# Designing a minibinder for the small subunit of 4-hydroxyphenylacetate decarboxylase

How does a small protein grip a surface where greasy side chains lie among charges and exposed backbone? Covering nonpolar groups is generally favorable, but each polar group taken out of water needs a new partner. The strands and loops of this site, on the small subunit of bacterial 4-hydroxyphenylacetate decarboxylase, pose that problem.

Target sequence: MNLAYRDTREFVPVDADKGLDRLTGAMVSADSLAPAGYTRLPKCKFCSKYLESETNIGTCGASAHEPKFMAYGDMTAVTCEMFAD

Starting 73-residue binder: MEILRRSRDGDRANLRIRILVEDDDGNEREVDANLAFVRQGGEWRLQELYSPLPNRNVFRAVMRHHDEILRQL

The two are predicted to dock like this:
Amino acid sequence: MNLAYRDTREFVPVDADKGLDRLTGAMVSADSLAPAGYTRLPKCKFCSKYLESETNIGTCGASAHEPKFMAYGDMTAVTCEMFAD
Amino acid sequence: MEILRRSRDGDRANLRIRILVEDDDGNEREVDANLAFVRQGGEWRLQELYSPLPNRNVFRAVMRHHDEILRQL
């Protein structure tokens, strides 16, 4: 299954809706499907500990504190040591 | 985005910010919001957000500035 462009490492955002495919140079919609073989960018929405209440809005189940951390689904999780897919 | 007030006590931090927020109709309003952070695993995590506008709209705006905000903590 192909990823949406916004969820790939090969996508360079220009604004909220579009960006560049850095491999082809094409301007593409962030929500359109990227080619097969593109690399998934770790994001909170892909984390098993993320609890979404509405699109991109949720909490982090790995929070050691109450109230639990607010979490944004589209936020990258590349450096997050708590990330679990 | 503008930092109005900053406080930090160990692994807890608070910011009051002035930020431009786009509502569901595309209208932009400037609001003041309070953000509470706690540090876990070497990273600052947003724990609470207080504002006069719906959290979904303000949180989205906050996330557009998240790198700048983290640098202020």

All structures and binding outcomes here come from computation, and none has been measured. Each mutant is made from, and compared with, the best design so far, called the incumbent.

## Q40L and F59H

What happens with leucine in binder strand 3 and histidine in helix 1? The calculation strongly disfavors the pair. Gln40 normally hydrogen-bonds to the backbone of target Ala62 and Ala64, while Phe59 lies against target Ile57, Met70, Ala71 and Tyr72. The mutant has no reliable placement, perhaps because leucine cannot make those bonds and histidine brings polarity to a greasy patch.

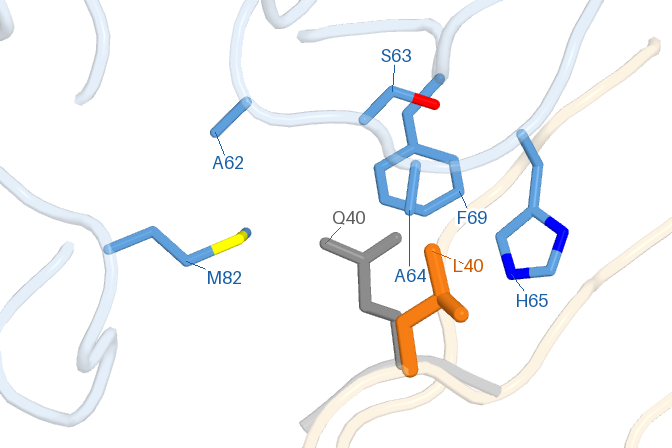
Q40L overlaid on the earlier pose, with the old side chain gray, the new one orange, and target residues including Ala62 and Ala64 blue. Each close-up shows one of several predicted models, with close polar atoms joined by dashes; a bond that most other predictions lack is treated as absent in the text.

## Q47E and R60V

Can strand 4 take a glutamate while helix 1 takes a valine? Together they are predicted to impair binding severely. In the incumbent, Gln47 hydrogen-bonds to the backbone of target Glu66 and Pro67, and Arg60 rests on target Tyr72. No convincing complex forms, possibly because glutamate lacks glutamine's hydrogen-bond donor.

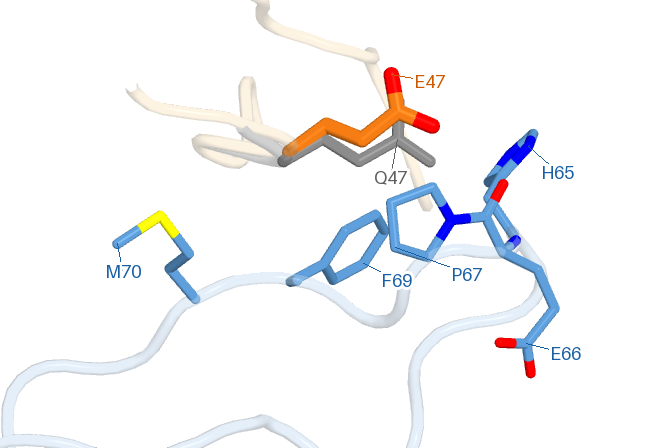
Q47E on the earlier pose, beside target Glu66 and Pro67.

## N34D and Q47F

How does an aromatic ring at 47 fare alongside an aspartate in strand 3? This mutant is inferior by the score. Phe47 touches target His65, Pro67 and Phe69 but gives up the hydrogen bonds, which the packing may not repay. Position 34 has no lasting target contact in either form.

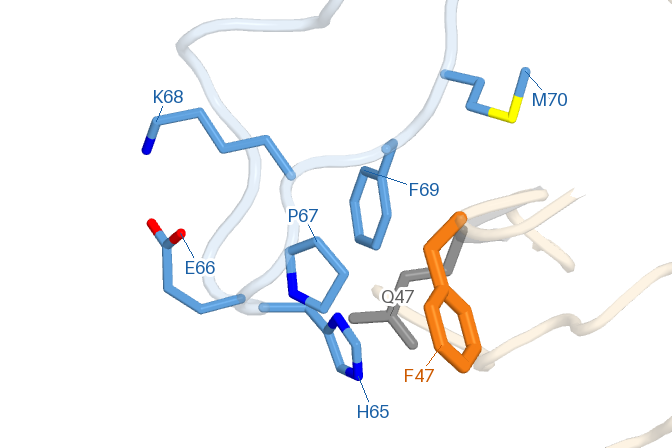
Q47F with target His65, Pro67 and Phe69.

## R39E and M63R

What if a charge is reversed in strand 3 and another added to helix 1? The change is expected to hurt greatly. Arg39 only grazes target His65, whereas Met63 sits against target Tyr72 and Met75. The mutant's position is uncertain, but a charged group may suit that patch poorly.

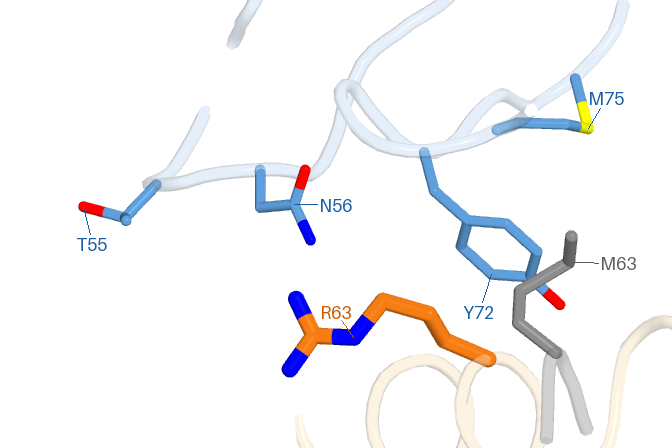
M63R with target Tyr72 and Met75.

## E43R and L49E

What follows from rearranging the charges on strand 4? The mutant is far inferior by the score, with no dependable pose. Glu43 originally just brushes target Thr79 and Cys80, while Leu49 covers target Met70. Placing a carboxylate against that methionine is a plausible cost.

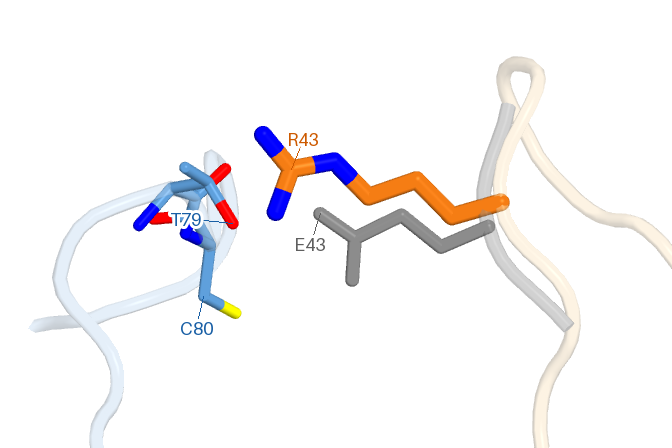
E43R on the earlier pose, near target Thr79 and Cys80.

## R45Y and F59V

Can strand 4 gain a ring while helix 1 gives one up? The calculation heavily disfavors the trade and settles on no clear complex. Both Arg45's contact with target Phe69 and Phe59's with the patch around target Met70 are at stake. Valine may be too short, and it is a poor helix former.

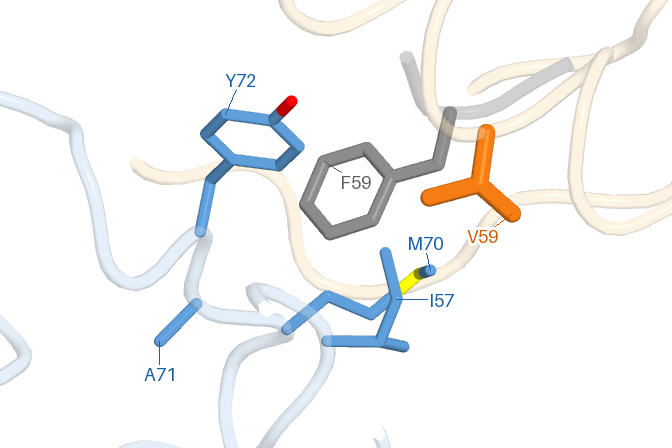
F59V on the earlier pose, facing target Ile57, Met70 and Tyr72.

## Q40A and R45E

What about alanine and glutamate on neighboring strands? They are predicted to impair binding sharply, leaving no trustworthy pose. Both original residues lean on target Phe69. Alanine also cannot reproduce Gln40's hydrogen bonds, so the binder may lose several supports at once.

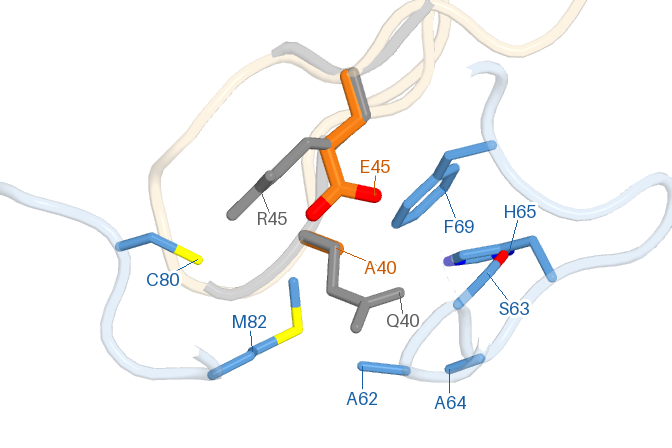
Q40A and R45E on the earlier pose, with target Ala62, Ala64 and Phe69.

## L46V and Q47K

How do valine and lysine do side by side in strand 4? They are expected to hurt. Val46 keeps leucine's packing and backbone pairing with target Met70. Lys47 lies on target Phe69 without glutamine's hydrogen bonds. New contacts elsewhere, including a salt bridge from binder Arg56 to target Glu54, apparently do not compensate.

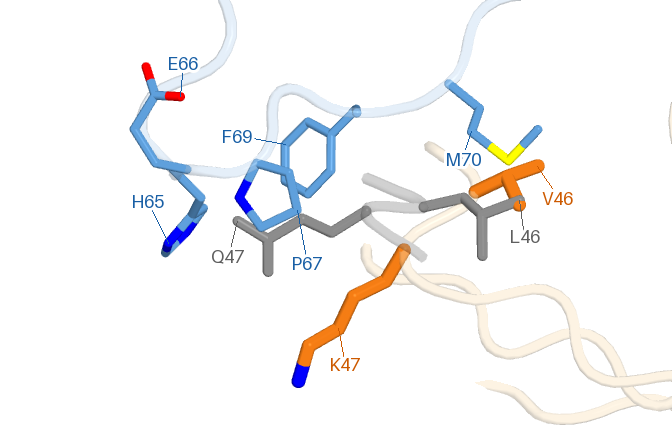
L46V and Q47K with target Pro67, Phe69 and Met70.

## E30P and M63R

What does arginine at 63 do when paired with a proline in strand 3? This mutant is strongly disfavored by the calculation. Arg63 retains methionine's contact with target Tyr72 but loses target Met75. Position 30 makes no steady target contact, yet proline could distort its strand, so the blame cannot be assigned.

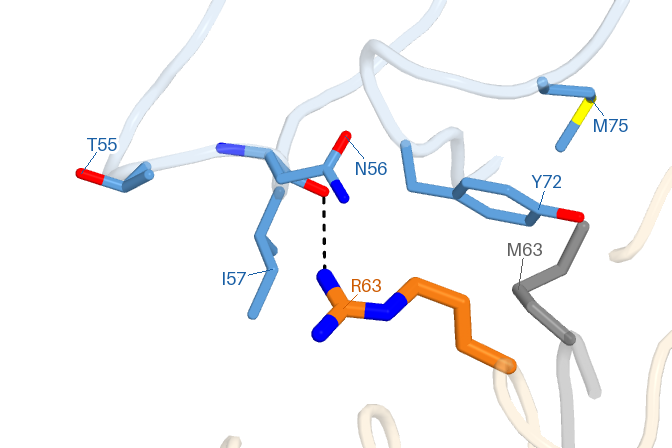
M63R near target Ile57, Tyr72 and Met75.

## E43G and H66L

What comes of glycine in strand 4 and leucine in a loop? The pair is predicted to impair binding. The binder docks differently: position 66 moves from target Met75 to Asp15 and Ala16, and position 43 skims target Val12 and Pro13 instead of Thr79 and Cys80. That shift obscures each mutation's role.

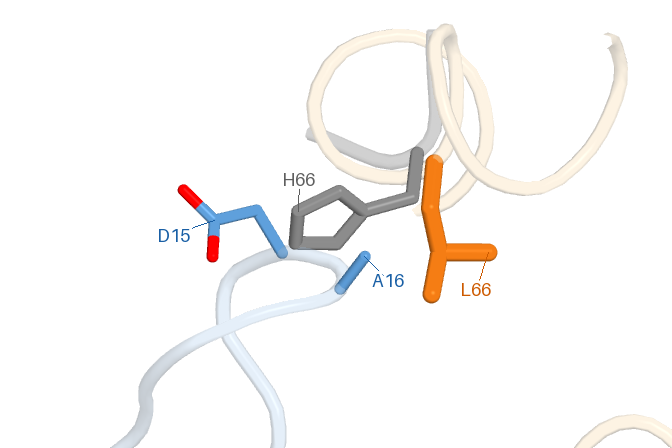
H66L by target Asp15 and Ala16, with the old binder overlaid on the new pose.

## L46W and Q47W

How does strand 4 respond to adjacent tryptophans? The result is much inferior by the score, with no credible docking. Leu46 ordinarily pairs with target Met70, and Gln47 bonds to the nearby target loop. The bulky rings may crowd this close approach.

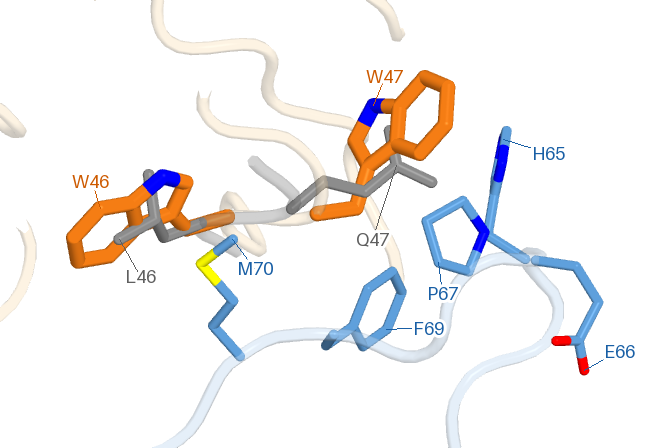
L46W and Q47W with target Glu66, Pro67 and Met70.

## Q47H and D67P

What about histidine at 47 with proline in helix 2? The pair is predicted to improve binding, and this mutant becomes the incumbent. His47 keeps the hydrogen bonds to the backbone of target Glu66 and Pro67 and extends its packing to target His65 and Phe69, suggesting that a polar ring does both jobs. Position 67 has no persistent target contact before or after, though proline may influence the binder's shape.

Elsewhere, binder Arg56 and Arg60 gain salt bridges to target Glu54, binder Glu43 settles against target Thr79, and binder Glu48 loses its packing on target Pro67.

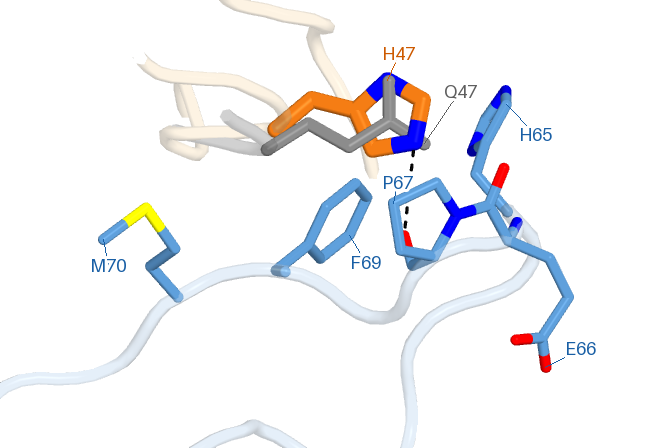
Q47H with target His65, Glu66, Pro67 and Phe69.

## N27R and F59L

How do arginine in strand 3 and leucine at 59 fare? The calculation favors them, and both carry forward in the new incumbent. Leu59 touches target Met70, whereas phenylalanine also reaches target Ala71 and Tyr72. Neither residue at 27 steadily meets the target. The contacts do not explain the gain.

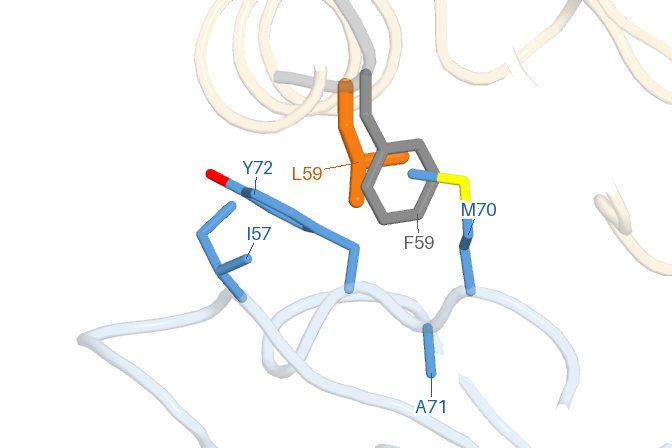
F59L with target Met70, Ala71 and Tyr72.

## R12V and R56Y

What if arginines in strand 2 and helix 1 become neutral residues? This is expected to hurt badly. Tyr56 lies against target Glu54 and Ile57 but cannot keep arginine's salt bridge to the former, a likely cost. Val12 loses a glancing contact with target His65, while binder Leu59 gains one with target Ile57.

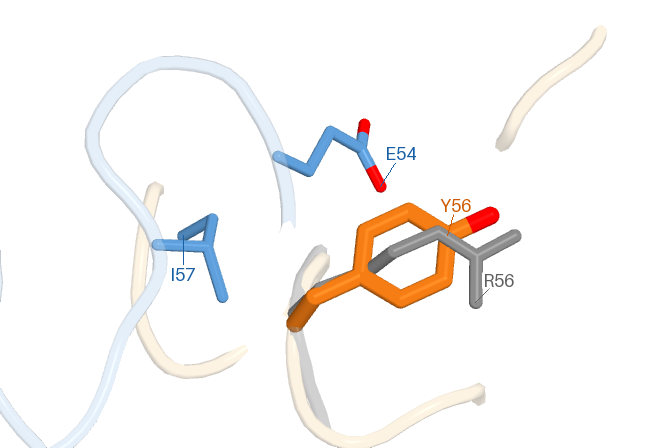
R56Y with target Glu54 and Ile57.

## E48R and R64Y

Suppose strand 4 gains an arginine and helix 1 swaps one for tyrosine: what follows? The mutant is inferior by the score. Arg48 rests on target Pro67, which glutamate hardly reaches. Tyr64 meets target Tyr72 and Asp74, escaping the like charge of target Arg6 but surrendering a salt bridge to target Asp17, which may matter more.

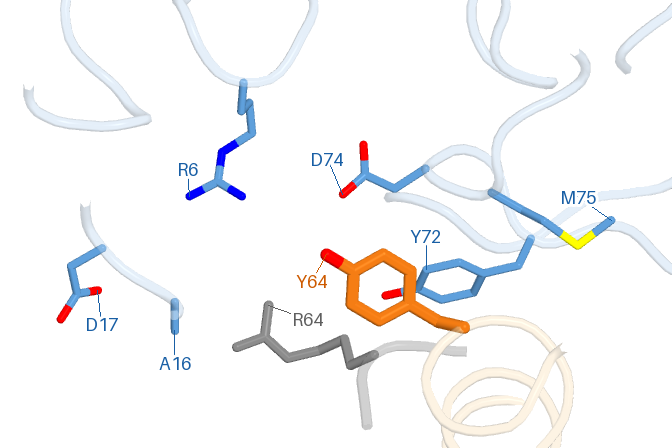
R64Y with target Arg6, Asp17, Tyr72 and Asp74.

## L49R and L70A

Can arginine and alanine stand in for leucines in strand 4 and helix 2? They are predicted to impair binding greatly, and no secure pose emerges. Leu49 covers target Met70 and binder Leu70 covers target Met75, so lost nonpolar packing is a reasonable explanation.

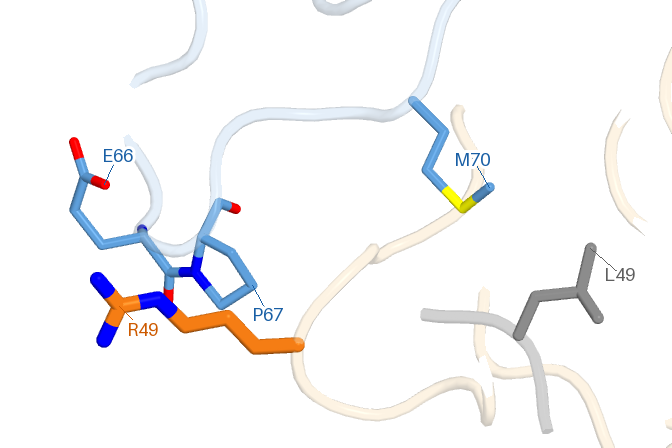
L49R on the earlier pose, near target Pro67 and Met70.

## L46V and R64F

What does valine at 46 do alongside phenylalanine at 64? The calculation strongly disfavors this mutant. Val46 preserves the contacts with target Met70, but Phe64 loses the bridge to target Asp17 and finds no stable partner. Despite some new packing elsewhere, binder Glu43, His47 and Arg60 lose polar links to target Cys80, Glu66 and Glu54, respectively, suggesting a wider disturbance.

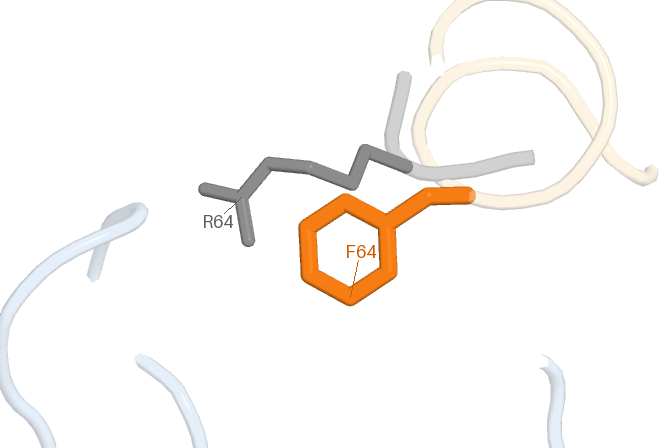
R64F with the old binder overlaid on the new pose and no target residue near enough to draw.

## The design with N27R, Q47H, F59L and D67P

The best design carries these mutations. It is far superior to the start by the score, and its interface is predicted with confidence.

Final sequence: MEILRRSRDGDRANLRIRILVEDDDGREREVDANLAFVRQGGEWRLHELYSPLPNRNVLRAVMRHHPEILRQL

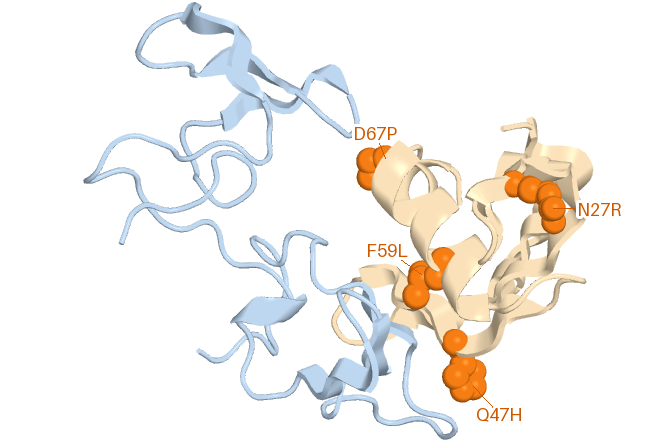
The final complex, with the target pale blue, the binder pale orange and the mutated side chains as orange spheres.

What does this target want? Since the mutations come in pairs, preferences at single positions are inferences. The predictions favor a binder strand that pairs with target Met70 through Leu46, supported by hydrogen bonds from Gln40 and His47 to the target's loop backbone and by Arg45 against target Phe69. They favor medium-sized nonpolar side chains at binder positions 49 and 59 for target Met70, at 63 for target Tyr72, and at 70 for target Met75. Around these, they favor arginines at 56, 60 and 64 to meet target Glu54 and Asp17.

They disfavor designs that put charge at 49 or 63, remove hydrogen-bond donors at 40 or 47, crowd strand 4 with tryptophans, or exchange the salt-bridging arginines for aromatic rings.